The target is the flagellar FliJ protein from Denitrovibrio.

Target sequence: MKATTLYKYGKKVELAEEMYHQKVALLERQKKILNRLKTTQIIKTGWFQKKRQLELTERLQCKVDRNEIIVKKLLKLKDKYIEDFKYQREACGLIDHTFIDKFYEDKA

Starting nanobody (both chains numbered sequentially): QVQLQESGGGLVQAGGSLRLSCAASGNIFDFIAMGWYRQAPGKEREFVAAISYVGRTGYADSVKGRFTISRDNAKNTVYLQMNSLKPEDTAVYYCASPFLGYWGQGTQVTVSS

Predicted starting complex, target first:
Amino acid sequence: MKATTLYKYGKKVELAEEMYHQKVALLERQKKILNRLKTTQIIKTGWFQKKRQLELTERLQCKVDRNEIIVKKLLKLKDKYIEDFKYQREACGLIDHTFIDKFYEDKA
Amino acid sequence: QVQLQESGGGLVQAGGSLRLSCAASGNIFDFIAMGWYRQAPGKEREFVAAISYVGRTGYADSVKGRFTISRDNAKNTVYLQMNSLKPEDTAVYYCASPFLGYWGQGTQVTVSS
């Protein structure tokens, strides 16, 4: 049935949207913590404390780098699902995609 | 079949407030974004506000800071709280499921000076 098919494609868009924004939020929190770690290194006193903070900073940097890649992949998946949904909408006579473009176009 | 029924429209003085409601029948409310549109006499229908299933919202620039969209998924209902109303807000307000192309019949909002 037409409505059931569009509903399934719309659900995929909503799920990809949620996954993308959840990962973006995580990445932003990690970047904030990473920045604090880098700026506080200047005022630390002990060599063992400096070594430990450098190790934590390096591990967080690796997580940030990995999550930047994942965020890019999720954005591409979301854009693909949006294109698939637009195709199915057009097959059902819905040719105005202005709402999708305004609301789901992710540019923060 | 899906039906969208708006309510809460009426006449209000400038500066006043109204709360519109949109009740959705059927089982398509879940995982689907909902929105509000309006059409003033002699003008094209324009976007007002939308809310995703998970609560992300978007607004037209002309209503930001004055209107708030919300949803109650347990009641299959979307709300539009309209504050600091201006005569320019006078229009028929439509609830919509733009993903699926469903539209309500509209509710009149009239803001007098």
């Amino acid at each position: 049935m037409k409505a059931t098919t569009l509903y399934k494609y719309g659900k995929k868009v909503e799920l990809a949207e949620e996954m993308y924004h959840q990962k973006v939020a995580l990445l932003e929190r990690q970047k904030k913590i990473l920045n604090r770690l880098k700026t506080t290194q200047i005022i630390k006193t002990g060599w063992f404390q400096k070594k430990r903070q450098l190790e934590l900073t390096e591990r967080l940097q690796c997580k940030v780098d990995r999550n930047e890649i994942i965020v890019k992949k999720l954005l591409k998946l979301k854009d693909k699902y949006i294109e698939d949904f637009k195709y199915q909408r057009e097959a059902c006579g819905l040719i105005d995609h202005t709402f999708i473009d305004k609301f789901y176009e992710d540019k923060a | 079949q899906v039906q969208l029924q708006e309510s809460g429209g009426g006449l209000v003085q400038a500066g006043g407030s109204l709360r519109l409601s949109c009740a959705a029948s059927g089982n398509i409310f879940d995982f689907i974004a909902m929105g509000w549109y309006r059409q003033a006499p002699g003008k094209e229908r324009e976007f007002v506000a939308a809310i995703s299933y998970v609560g992300r919202t978007g607004y037209a620039d002309s209503v930001k800071g004055r209107f708030t969209i919300s949803r109650d998924n347990a009641k299959n209902t979307v709300y539009l709280q309209m504050n600091s109303l201006k005569p320019e807000d006078t229009a028929v307000y439509y609830c919509a499921s733009p993903f699926l192309g469903y539209w309500g019949q509209g509710t009149q909002v009239t803001v007098s000076s």

Every structure described here is a model, and every gain, loss or tie in binding is computed rather than measured.

## Design 1: F31I and A33Y

Together, F31I and A33Y appear to impair predicted binding severely. In the starting binder's CDR1, F31 rests against target K11, while A33 lies against target F99 and Y104 and hydrogen-bonds through its backbone to target E14. The variant cannot be placed reliably on the target. Tyrosine may be too large for the alanine's space, though either swap could be responsible.

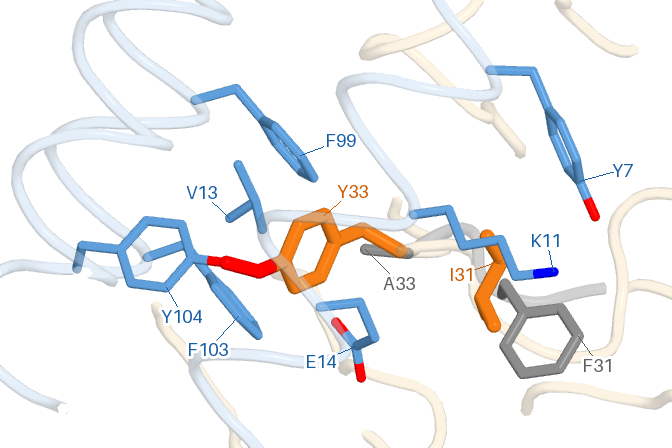
A33Y and F31I near target K11, E14, F99 and Y104, with old side chains gray, new ones orange and target residues blue. Throughout, dashed lines are the polar contacts of just the one model drawn; the description keeps to bonds found in a majority of the models.

## Design 2: I51L and F99K

With I51L and F99K installed, the binder is expected to prove far inferior. Its I51, in CDR2, only grazes target F103, but its F99, in CDR3, sits among target G10, F85, F99, I100 and Y104. No dependable complex emerges. Burying a charged lysine in such hydrophobic surroundings is the likelier problem.

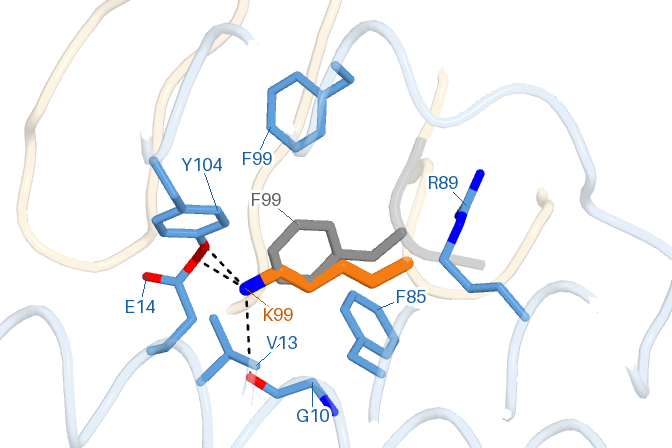
F99K among target G10, F85, R89, F99 and Y104.

## Design 3: V54I and R56Y

The modeling suggests that V54I with R56Y loosens binding. In CDR2, V54 touches target E18, and R56 forms a salt bridge with target E17 while lying against H21. The variant's position is uncertain, but tyrosine cannot supply that positive charge, and isoleucine adds bulk beside an acidic residue. Either could matter, and the starting sequence remains the working design.

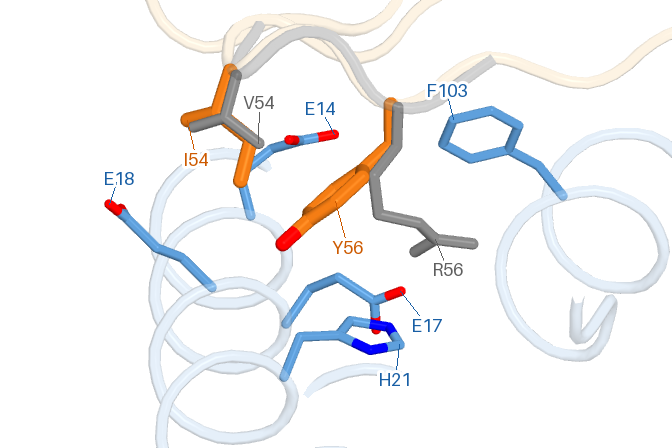
R56Y and V54I beside target E17, E18 and H21.

## Design 4: D30S and I32Q

The binder bearing D30S and I32Q is predicted to outperform the working design. In CDR1, S30 keeps the aspartate's backbone hydrogen bond to target Y7. Where I32 pressed against Y7, Q32 only brushes it and target E14. Farther away, binder R56 gains a hydrogen bond to the backbone of target F103. That bond may help, although the local contacts do not explain the gain. Both swaps are carried forward.

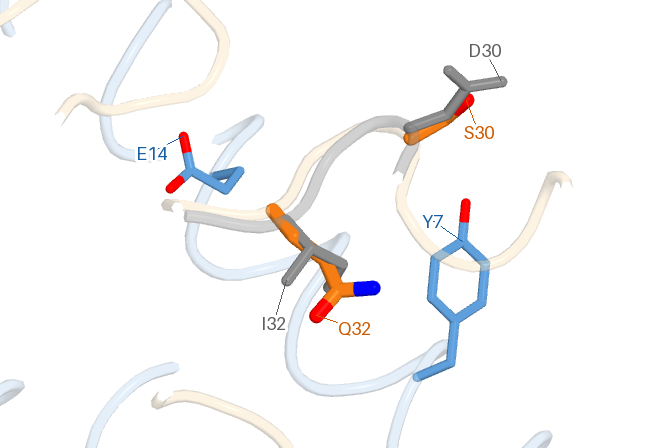
I32Q and D30S next to target Y7 and E14.

## Design 5: F29H and P98Q

The variant with F29H and P98Q behaves in the model as a badly compromised binder. F29, in CDR1, has no lasting target contact, whereas P98, in CDR3, lies against target F99 and hydrogen-bonds through its backbone to target R89. No trustworthy arrangement is found for the variant. Proline's rigid ring may hold CDR3 in shape, though F29 could also support the binder's own fold.

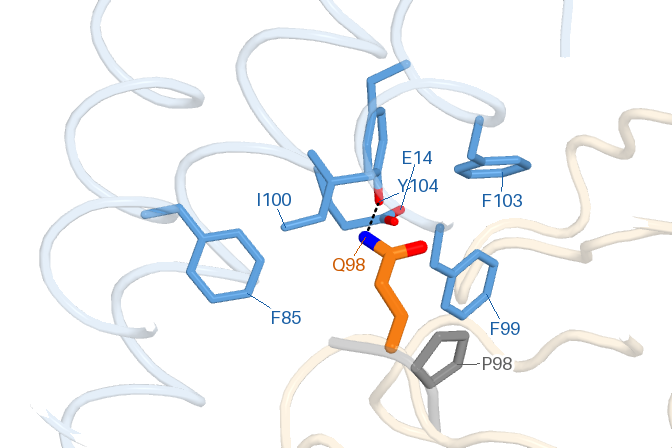
P98Q near target F85, F99, I100 and Y104.

## Design 6: A33I and F99W

The computed affinity of the A33I and F99W variant comes out behind that of the working design. Binder I33 keeps the alanine's contacts with target F99 and Y104 and adds E14 and F103. Binder W99 reaches target Y7 and K11 but loses the phenylalanine's contacts with target F99, I100 and Y104. The two larger side chains may crowd the same patch, pushing the tryptophan away from these hydrophobic partners.

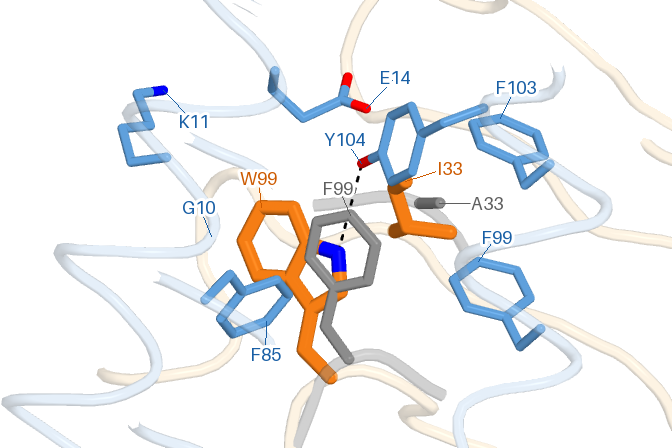
F99W and A33I among target K11, E14, F85, F99, F103 and Y104.

## Design 7: S30G and L100M

S30G with L100M appears to have no real effect on predicted binding. Binder G30 loses the backbone hydrogen bond to target Y7, while M100, in CDR3, keeps the leucine's contact with target L6 and extends to A3. Either both changes matter little or they cancel. Neither is kept.

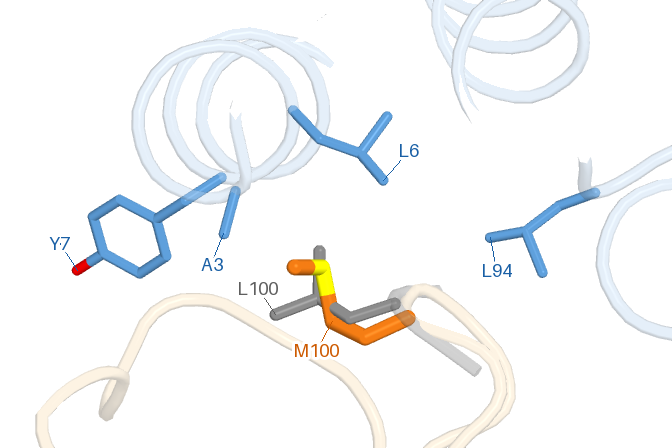
L100M beside target A3, L6, Y7 and L94.

## Design 8: G58L and F99A

With G58L and F99A installed, the binder is expected to prove far superior. In CDR2, glycine scarcely reached target F103, whereas L58 lies against both F103 and K102. In CDR3, A99 gives up target G10, E14, I100 and Y104 but retains F85, F99 and the backbone hydrogen bond to R89.

Other binder residues adjust: Q32 bonds to the backbone of target Y7, N27 meets Y7, A33 trades target Y104 for F103, and P98 loses its bond to R89. Plausibly, leucine covers an exposed hydrophobic surface while alanine lets the binder settle more comfortably. Their contributions cannot be separated, and both join the working design.

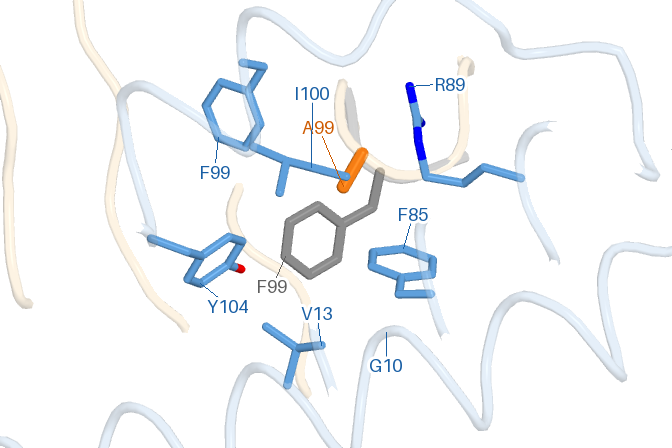
F99A among target G10, F85, R89, F99, I100 and Y104.

## Design 9: I51L and P98T

The modeled complex suggests that I51L with P98T weakens binding. Binder L51 still only grazes target F103, and T98 touches target F99 as proline did. The losses lie elsewhere: binder N27 leaves target Y7, framework F47 leaves target K102, and R56 loses its bond to the F103 backbone, although A99 gains target I100. A loop less constrained without proline could shift the binder this way, but I51L is not cleared either.

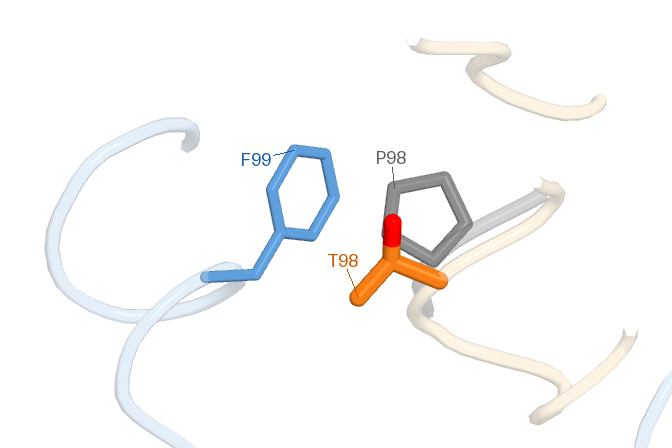
P98T against target F99.

## Design 10: A50K and P98F

The binder bearing A50K and P98F is predicted to fall far short of the working design. In CDR2, A50 fits against target F99 and F103, and binder P98 also meets that F99. The variant has no convincing placement. Lysine probably brings unwelcome length and charge to an aromatic surface, while phenylalanine adds bulk and removes proline's constraint.

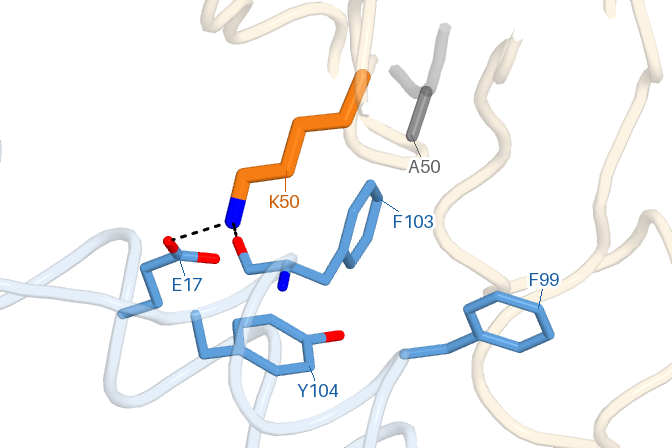
A50K near target E17, F99, F103 and Y104.

## Design 11: Y53N and V54A

The variant with Y53N and V54A behaves in the model as an improved binder. These smaller CDR2 residues preserve the old contacts: N53 bonds through its backbone to target E14, and A54 touches target E18. Binder Q32 gains target G10 and A99 gains target I100, while N27 leaves target Y7. Less bulk beside the glutamates may allow a closer fit. Both swaps enter the working design.

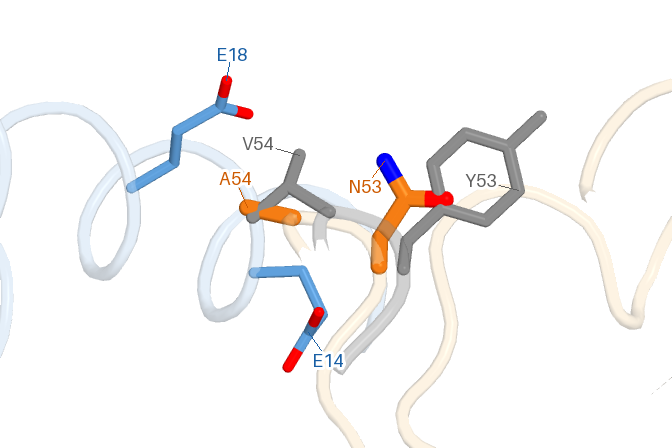
V54A and Y53N beside target E14 and E18.

## Design 12: F31L and Y102R

The computed affinity of the F31L and Y102R variant comes out about even with the working design. Like phenylalanine, binder L31 rests on target K11 and L15, so an aromatic ring seems unnecessary there. In CDR3, Y102 only skimmed target A3, whereas R102 hydrogen-bonds to target Y7, which binder N27 also touches again. These additions bring no clear benefit, and the swaps are dropped.

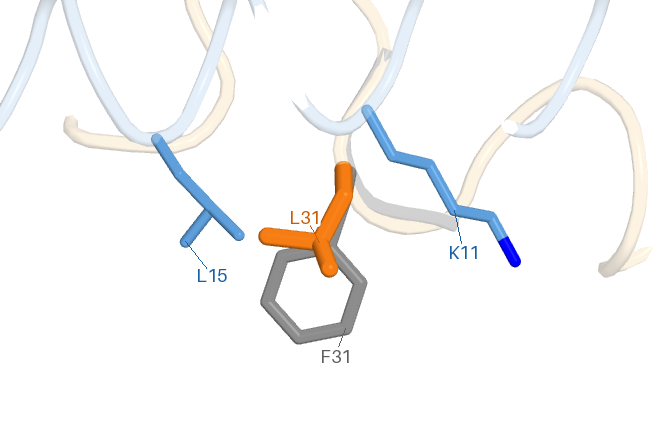
F31L against target K11 and L15.

## Design 13: S30E and L58I

S30E with L58I appears to leave predicted binding essentially unchanged. Binder S30 by now has no steady target contact, and E30 merely brushes target Y7, against which binder Q32 replaces I28. I58 covers target K102 and F103 as leucine does, suggesting that either branched hydrophobic side chain suits this surface. The working design stands.

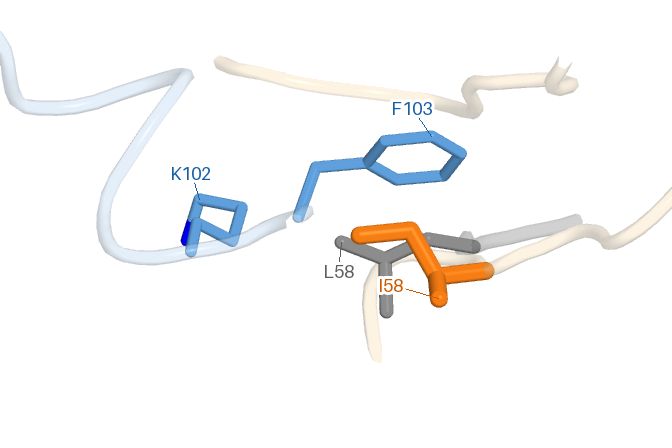
L58I against target K102 and F103.

## Design 14: N53S and Y102R

With N53S and Y102R installed, the binder is expected to prove roughly equivalent. Its S53 keeps the backbone hydrogen bond to target E14 and adds a side-chain bond to it. R102 again bonds to target Y7, while Q32 loses target G10. The new hydrogen bonds may simply replace bonds to water, yielding little overall. Neither swap is retained.

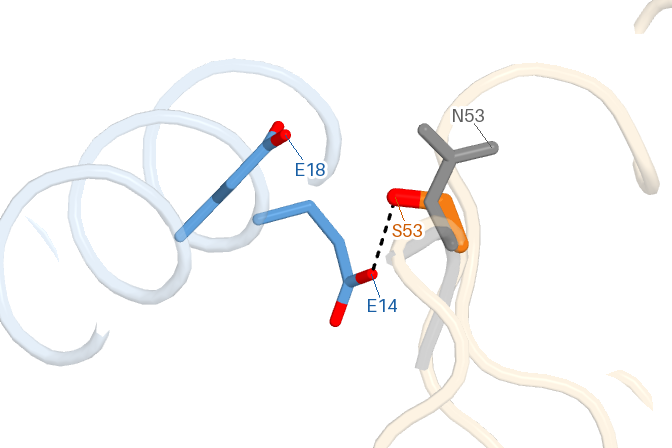
N53S beside target E14 and E18.

## Design 15: I28L and F31L

The modeled complex suggests that I28L with F31L makes little difference to binding. In CDR1, both leucines preserve their predecessors' contacts, L28 with target Y7 and L31 with target K11 and L15. Binder N27 and Y102 also engage Y7, while Q32 leaves target G10. Similar hydrophobic side chains seem to serve equally here, and the working design is unchanged.

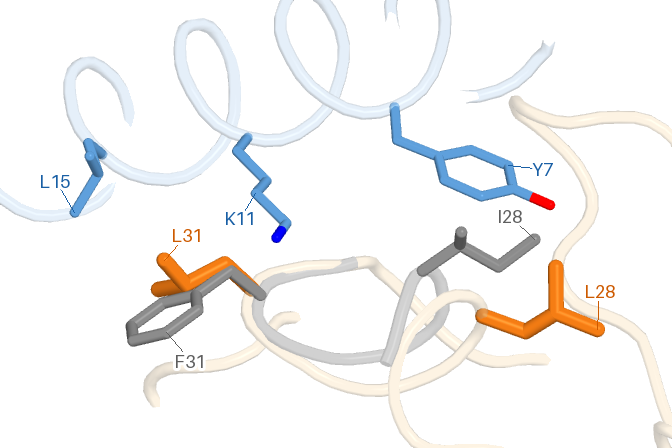
F31L and I28L near target Y7, K11 and L15.

## Design 16: N53K and A99L

The binder bearing N53K and A99L is predicted to underperform the working design by a wide margin. Despite its complementary charge, K53 only grazes target E14 and E18, and the backbone bond to E14 disappears. Binder L99 keeps the alanine's contacts and adds target Y104, but neighboring L100 loses target F85. The lost hydrogen bond, renewed crowding at binder position 99, or both could be responsible.

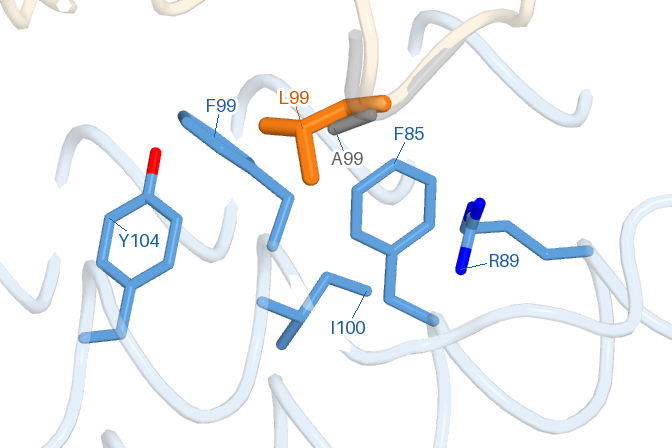
A99L among target F85, R89, F99, I100 and Y104.

## What this target wants

The best design overall is design 11, which carries D30S, I32Q, Y53N, V54A, G58L and F99A. It has a confidently modeled interface and is predicted to bind far better than the starting nanobody.

Final sequence: QVQLQESGGGLVQAGGSLRLSCAASGNIFSFQAMGWYRQAPGKEREFVAAISNAGRTLYADSVKGRFTISRDNAKNTVYLQMNSLKPEDTAVYYCASPALGYWGQGTQVTVSS

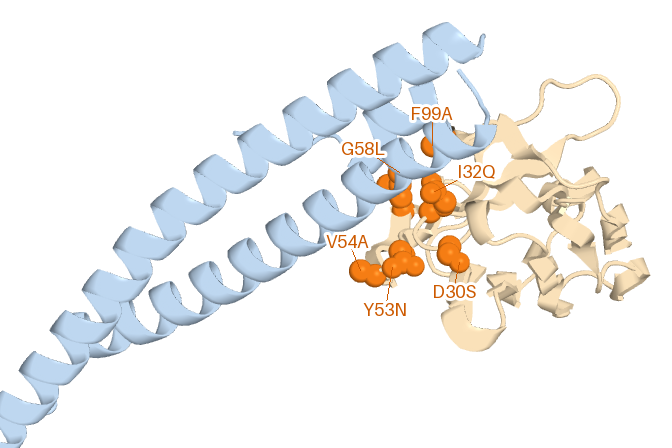
The final complex, with the target pale blue, the binder pale orange and side chains that differ from the start as orange spheres.

The predictions favor compact, nonpolar side chains against the target's hydrophobic patch of F85, F99, I100 and F103. That means alanine at binder positions 33, 50 and 99, proline at 98, and leucine or isoleucine at 58 to cover target K102 and F103.

Along the target stretch from L6 to L15, they favor hydrophobic residues at binder positions 28, 31 and 100, with Q32 bonding to the backbone of target Y7. Facing target E14 and E18, they favor a small polar residue at 53 and alanine at 54. Binder R56 supplies the salt bridge to target E17, and the backbones at 53 and 99 bond to target E14 and R89. Binder positions 30 and 102 seem more tolerant.

Because the swaps came in pairs, single-position preferences remain inferences. With that caution, the predictions argue against enlarging binder positions 33, 50 or 99, putting lysine at 50, 53 or 99, and replacing P98 or R56. They favor a close, uncrowded fit over simply adding contacts.